This case study follows a nanobody, a single-domain antibody fragment, against the Mrr domain of a type IV restriction endonuclease from Candidatus Bathyarchaeota archaeon. Enzymes of this type typically cut modified DNA. Every structure and every outcome here is computed; no assay has measured whether any of these proteins binds.

Target sequence: MASPYIKGRAFEHYVKRKLEAREWIVTRSRGSRGVFDLLAVRNGEIMLIQCKWNNFIDEEERRNLLVKALKAGGIPVLATHINGKVKLIDIRNGKQIKI

Starting nanobody: QVQLQESGGGLVQPGGSLRLSCAASGSISSFDTFGWYRQDPGKGRELVALIFSDGITAYAGSVKGRFTISRDNAKNTVYLEMSSLKPEDTAVYYCNAISFNRGVDSTYFWGQGTQVTVSS

Residue numbers simply count along each chain, not by an antibody numbering scheme.

The site on the target combines a helix with neighboring loops and strands. The helix presents E59, R62, R63, L66, V67 and L70, so charged and greasy side chains sit close together. Beside it lie the loop residues N55, F56 and I57, and a second loop, I91 to G94, which includes the positively charged R92.

The starting nanobody meets the helix with its first two CDRs. D32 forms salt bridges with R62 and R63 but also sits near the like-charged E59, and T33 hydrogen-bonds to R62. L50, F52 and A58 cover the greasy patch, while D54 pairs with R63. In CDR3, F100 lies against D58, E59 and R62, V104 reaches the strands, and Y108 holds the I91–G94 loop. The framework residues Y37 and L47 also touch R92. In what follows, the incumbent is the best design so far, and each mutant is made from it.

The first mutant carries V104E, in CDR3. It is predicted to weaken binding greatly, and the incumbent stays. V104 rests on the target's I82 and I89, and its backbone hydrogen-bonds to N55. With glutamate there, the model finds no reliable placement for the nanobody. A likely reason is that a charged side chain is poorly suited to a spot lined by two isoleucines.

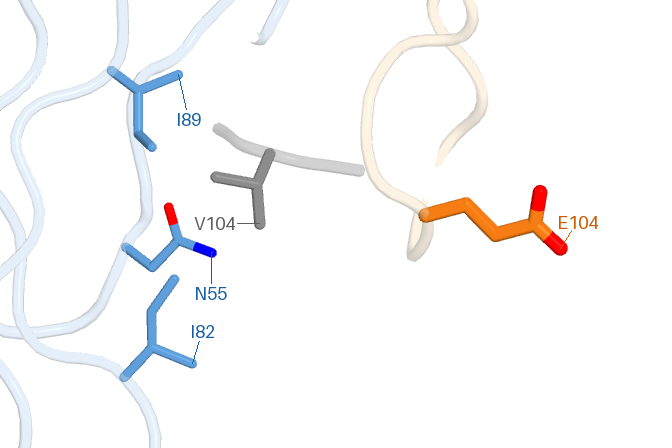
V104E, with the mutant laid onto the earlier design's pose and the target's N55, I82 and I89 in blue; the old side chain is gray and the new one orange. These views use one predicted model apiece and draw its polar contacts as dashes; some don't hold up in repeat predictions, and the text doesn't count them.

Next comes F52L, in CDR2. The modelled interface deteriorates severely, so the edit is dropped. F52 packs against the target's R63 and V67; with leucine, the predicted complex loses its defined arrangement. Leucine is greasy too, but it is smaller and has no aromatic ring, which may leave this contact underfilled.

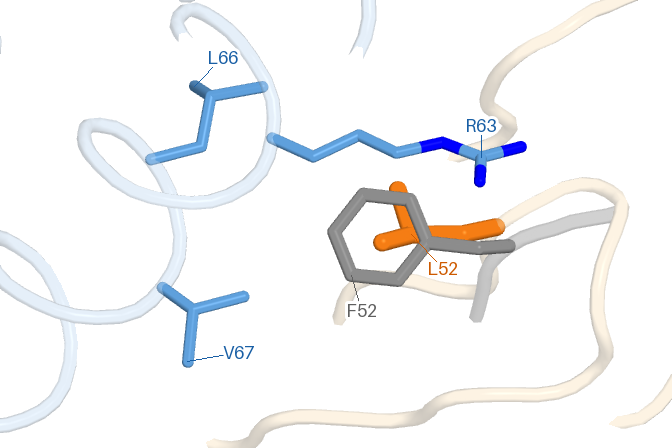
F52L beside the target's R63, L66 and V67.

The edit F100W enlarges an aromatic side chain in CDR3. It is predicted to be beneficial, by a plain margin, and becomes part of the incumbent. F100 touches D58, E59 and R62; W100 instead covers R62, L66 and I91, and the backbone of G103 gains a hydrogen bond with the backbone of N55. There is a price: D32 loses its salt bridge with R62, and T33 its hydrogen bond to the same arginine. The broader tryptophan surface, reaching greasy residues as well as R62, plausibly outweighs those losses.

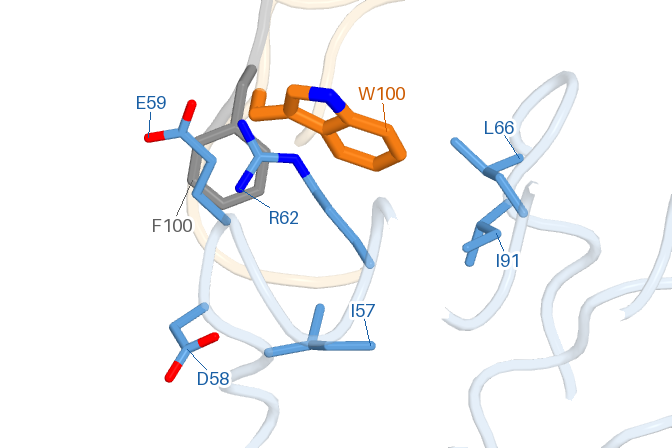
F100W among the target's I57, D58, E59, R62, L66 and I91.

Y108L changes a tyrosine near the end of CDR3. Computed binding goes down sharply, and the incumbent is kept. The side chain of Y108 hydrogen-bonds to the backbone of I91 and packs along I91, R92, N93 and G94. The leucine mutant has no dependable modelled pose. Leucine is greasy but cannot make that hydrogen bond, a probable part of the problem.

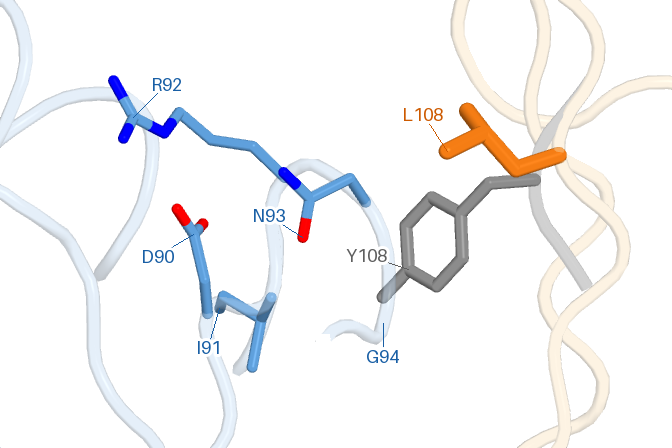
Y108L at the target's loop from D90 to G94.

At the same position, Y108H keeps an aromatic ring and some polarity. The predicted effect is strongly negative, and the edit is not carried forward. Again the tyrosine's contacts with I91 through G94 give way to an unsettled prediction. Histidine is smaller than tyrosine, so it may not span the same stretch of loop.

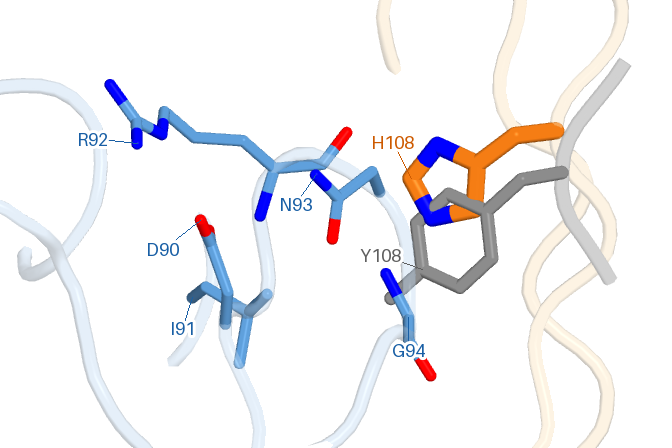
Y108H facing the target's D90, I91, R92, N93 and G94.

In CDR1, T33V swaps a hydroxyl for a methyl group. The mutant is predicted to strengthen binding, a plain gain, and replaces the incumbent. After F100W, T33 only grazes L66, and V33 makes no lasting contact of its own. The changes appear around it: W100 now packs on E59 and R63, and the backbone of N101 hydrogen-bonds to R62. Meanwhile D32 loses its packing on E59 and its salt bridge with R63, and S53 loses its hydrogen bond to R63. The shift toward W100 may account for the gain, but V33's own contacts do not explain it.

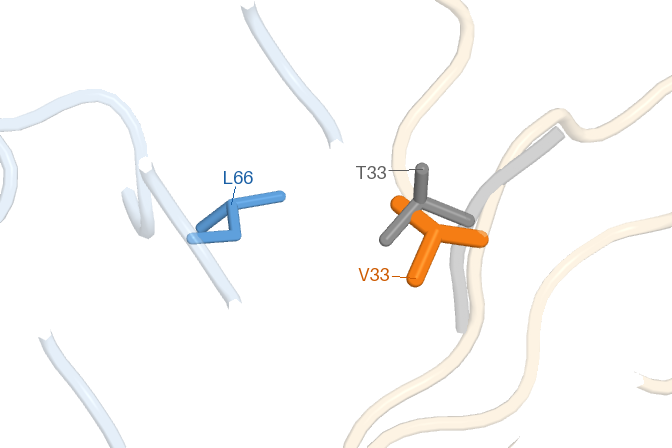
T33V near the target's L66.

F52W returns to CDR2 with a larger aromatic. It is predicted to be highly deleterious, and F52 remains. The phenylalanine's packing on R63 and V67 is replaced by no trustworthy arrangement. Since tryptophan keeps the aromatic character, its extra bulk is the likelier difficulty.

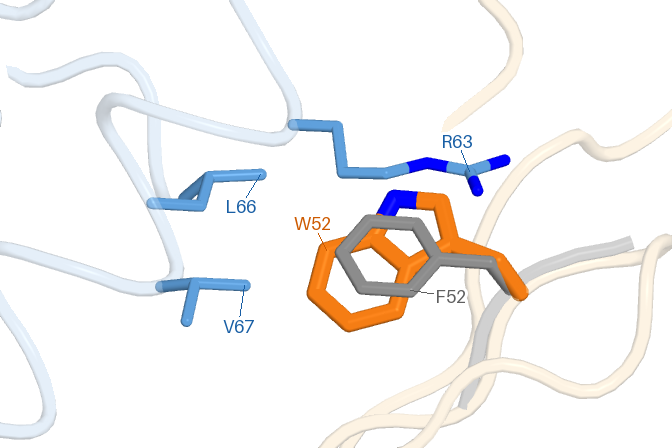
F52W, laid onto the earlier design's pose, with the target's R63, L66 and V67.

S30G trims a small polar side chain in CDR1. The predicted effect is neutral, and the incumbent is unchanged. Neither S30 nor G30 keeps a steady contact with the target, which fits the lack of any clear change.

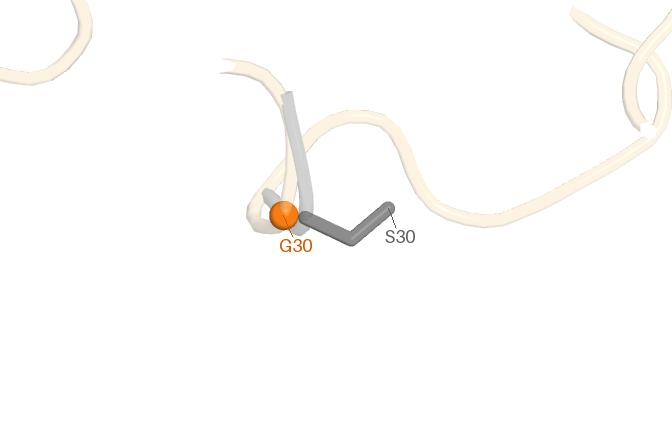
S30G in CDR1, with no target residue near enough to be drawn.

With T107I, a greasy residue enters CDR3 next to Y108. The modelled interface deteriorates plainly, and the edit is set aside. Neither threonine nor isoleucine holds a steady contact here, and W100 even gains packing on L66. The contacts therefore do not explain the loss.

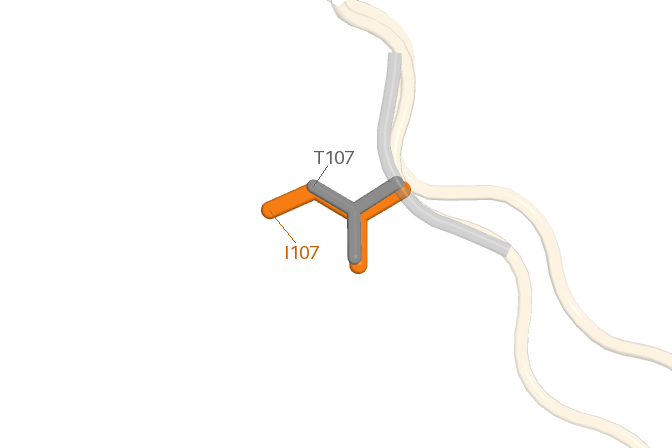
T107I in CDR3, with no target residue near enough to be drawn.

W100V tests the position that the incumbent fills with tryptophan. Computed binding drops by a large amount, so W100 stays. The tryptophan packs on E59, R62 and R63; the valine mutant yields no convincing bound pose. Valine is far smaller and has no aromatic face, so it probably cannot cover these long, charged side chains.

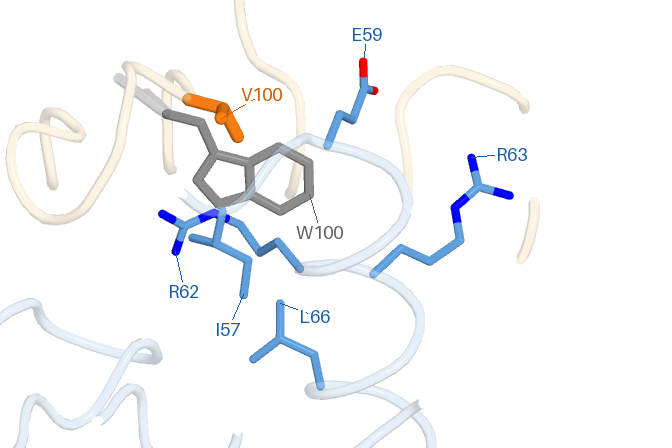
W100V among the target's I57, E59, R62, R63 and L66.

F52Y adds just one hydroxyl to the phenylalanine ring. Even so, it is predicted to weaken binding severely, and the incumbent stands. F52 lies on R63 and V67, while the tyrosine mutant is left without a stable predicted placement. The added polar group may be unwelcome in this close, partly greasy contact.

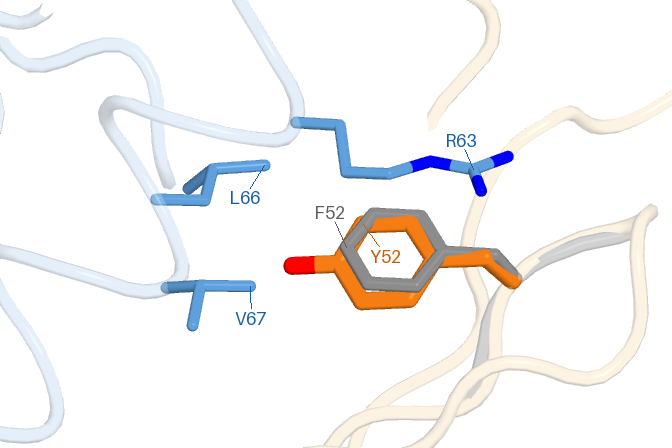
F52Y, laid onto the earlier design's pose, with the target's R63, L66 and V67.

Y108D puts a short acid opposite the I91–G94 loop. The outcome is predicted to be strongly deleterious, and Y108 is retained. Its hydrogen bond to the backbone of I91 and its packing along the loop are no longer reliably modelled. Aspartate could in principle attract R92, but it lacks the tyrosine's size and ring, and charge alone evidently does not rescue the prediction.

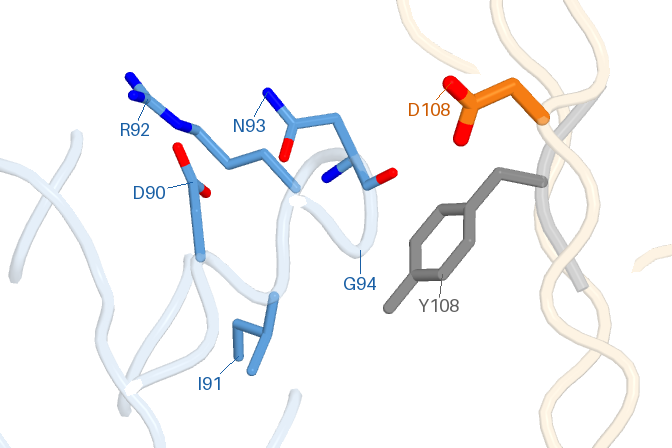
Y108D, laid onto the earlier design's pose, at the target's residues D90 to G94.

D32N removes a negative charge from CDR1 while keeping a similar size. The modelled interface improves plainly, and this mutant becomes the incumbent. By now D32 has lost both salt bridges and is left near the like-charged E59; N32 just brushes that residue. Elsewhere, F52 gains packing on L66, V104 gains F56, and the backbones of G103 and I57 hydrogen-bond. In exchange, R102 loses F56, and V104 loses I82 and its backbone hydrogen bond to N55. Relief of repulsion with E59 is a reasonable explanation.

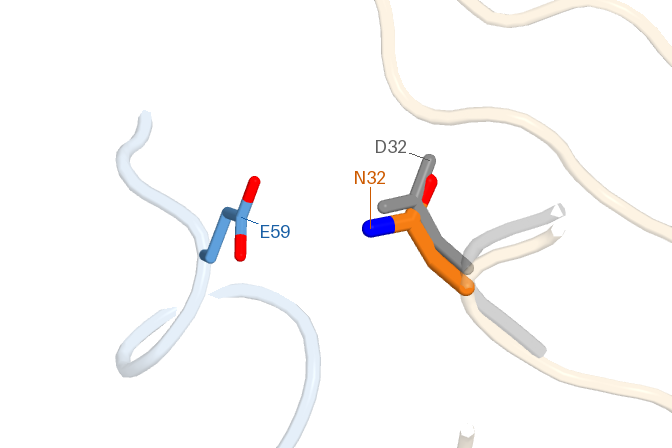
D32N beside the target's E59.

Y108K brings a long, positively charged chain to the tyrosine's place. Computed binding falls steeply, and the edit is rejected. The contacts with I91, R92, N93 and G94 lose their confident arrangement. Lysine has no ring, and its charge matches that of nearby R92, so repulsion may add to the loss.

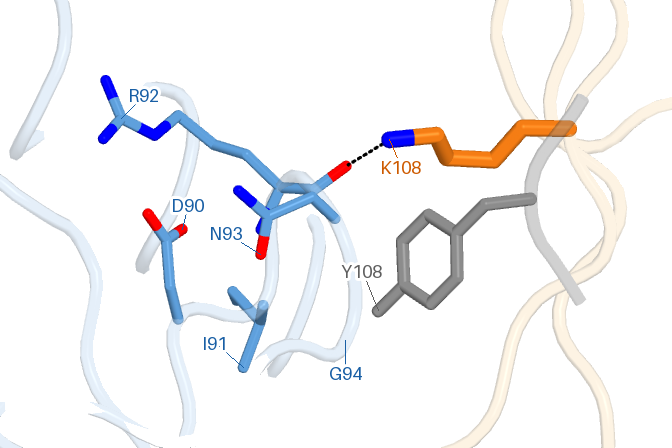
Y108K opposite the target's D90, I91, R92, N93 and G94.

D105M replaces an acid in CDR3 with a greasy side chain. It is predicted to be plainly deleterious, and D105 stays. The backbone of D105 hydrogen-bonds to R62, whereas M105 has no steady contact. V104 gains I89 but loses F56, Y108 loses its packing on I91, and the G103–I57 backbone hydrogen bond disappears. Losing a negative charge near R62 may contribute, though the wider rearrangement makes the cause uncertain.

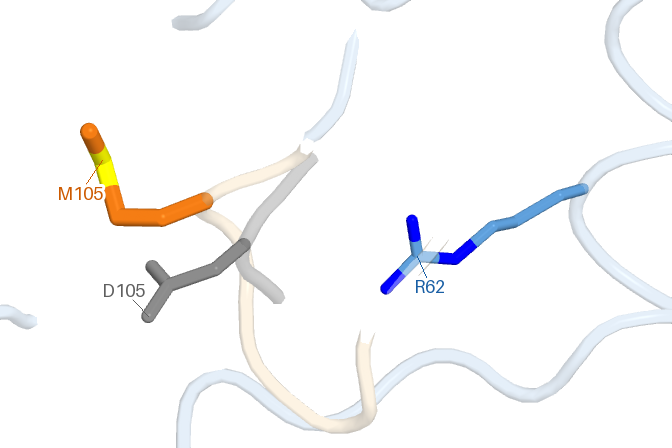
D105M near the target's R62.

Y108R offers another long, positive side chain. The mutant is predicted to bind far more weakly, leaving the incumbent in place. Once more, the tyrosine's hydrogen bond to I91 and its packing on the loop give way to an undefined pose. Like lysine, arginine brings a positive charge close to R92 in place of a neutral ring.

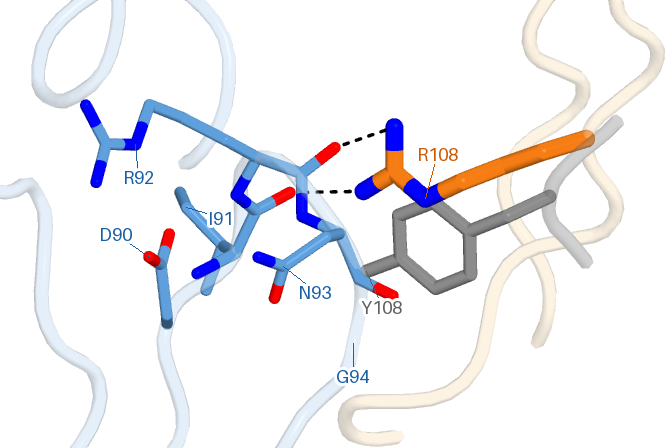
Y108R at the target's loop residues D90 to G94.

N101I makes a CDR3 side chain greasy. The predicted effect is negligible, and the incumbent is not replaced. The residue's contact is a hydrogen bond from its backbone to R62, and it persists with isoleucine. That the side chain is not part of this contact fits the result.

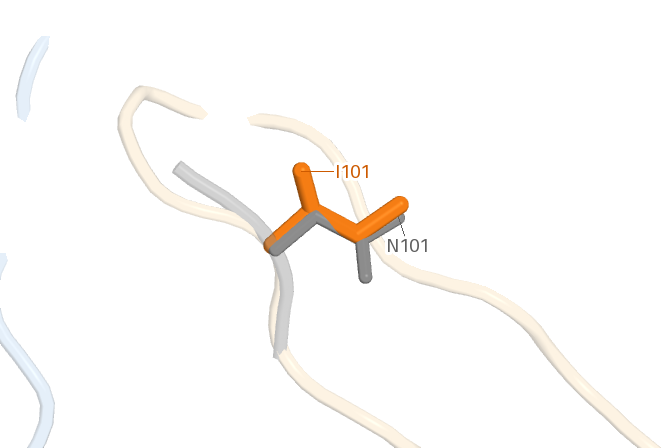
N101I in CDR3, with no target residue near enough to be drawn.

The best design overall is therefore the starting nanobody with F100W/T33V/D32N, and its computed improvement over the start is large.

Best design: QVQLQESGGGLVQPGGSLRLSCAASGSISSFNVFGWYRQDPGKGRELVALIFSDGITAYAGSVKGRFTISRDNAKNTVYLEMSSLKPEDTAVYYCNAISWNRGVDSTYFWGQGTQVTVSS

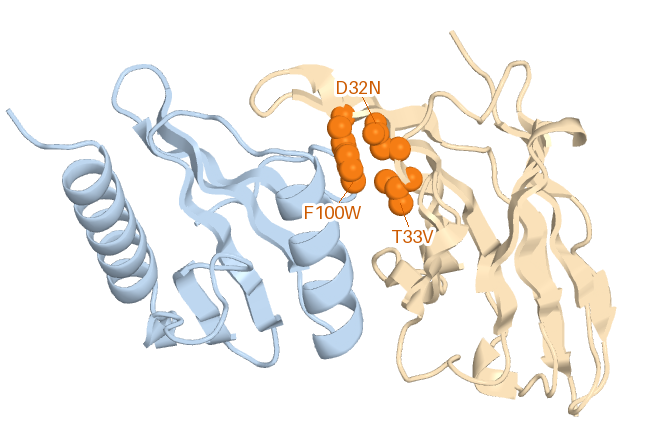
The whole complex, with the target pale blue, the nanobody pale orange and the side chains of F100W, T33V and D32N as orange spheres.

The predictions favor a binder that covers the helix with fitted, mostly uncharged surfaces and grips the I91–G94 loop with a tyrosine. At 108, that tyrosine combines a ring with a side-chain hydrogen bond to the backbone of I91; leucine, histidine, aspartate, lysine and arginine all fail badly. At 52, phenylalanine suits the patch formed by R63, L66 and V67, and a smaller, larger or more polar replacement is heavily penalized. At 100, a broad aromatic is favored over E59, R62 and R63: tryptophan is predicted to beat phenylalanine, and valine fares far worse than tryptophan.

Position 104 calls for a greasy side chain, in the final model beside N55, F56, L78 and T80, and a glutamate there should be avoided. Near E59, asparagine at 32 is favored over aspartate once the aspartate's salt bridges are gone. An acid at 105, close to R62, looks worth keeping, though why is less certain. D54, untested here, still pairs with R63 in the final model.

Positions without steady side-chain contacts need more caution. S30G and N101I change little, yet T33V helps and T107I hurts, so a residue that does not touch the target can still matter to the prediction.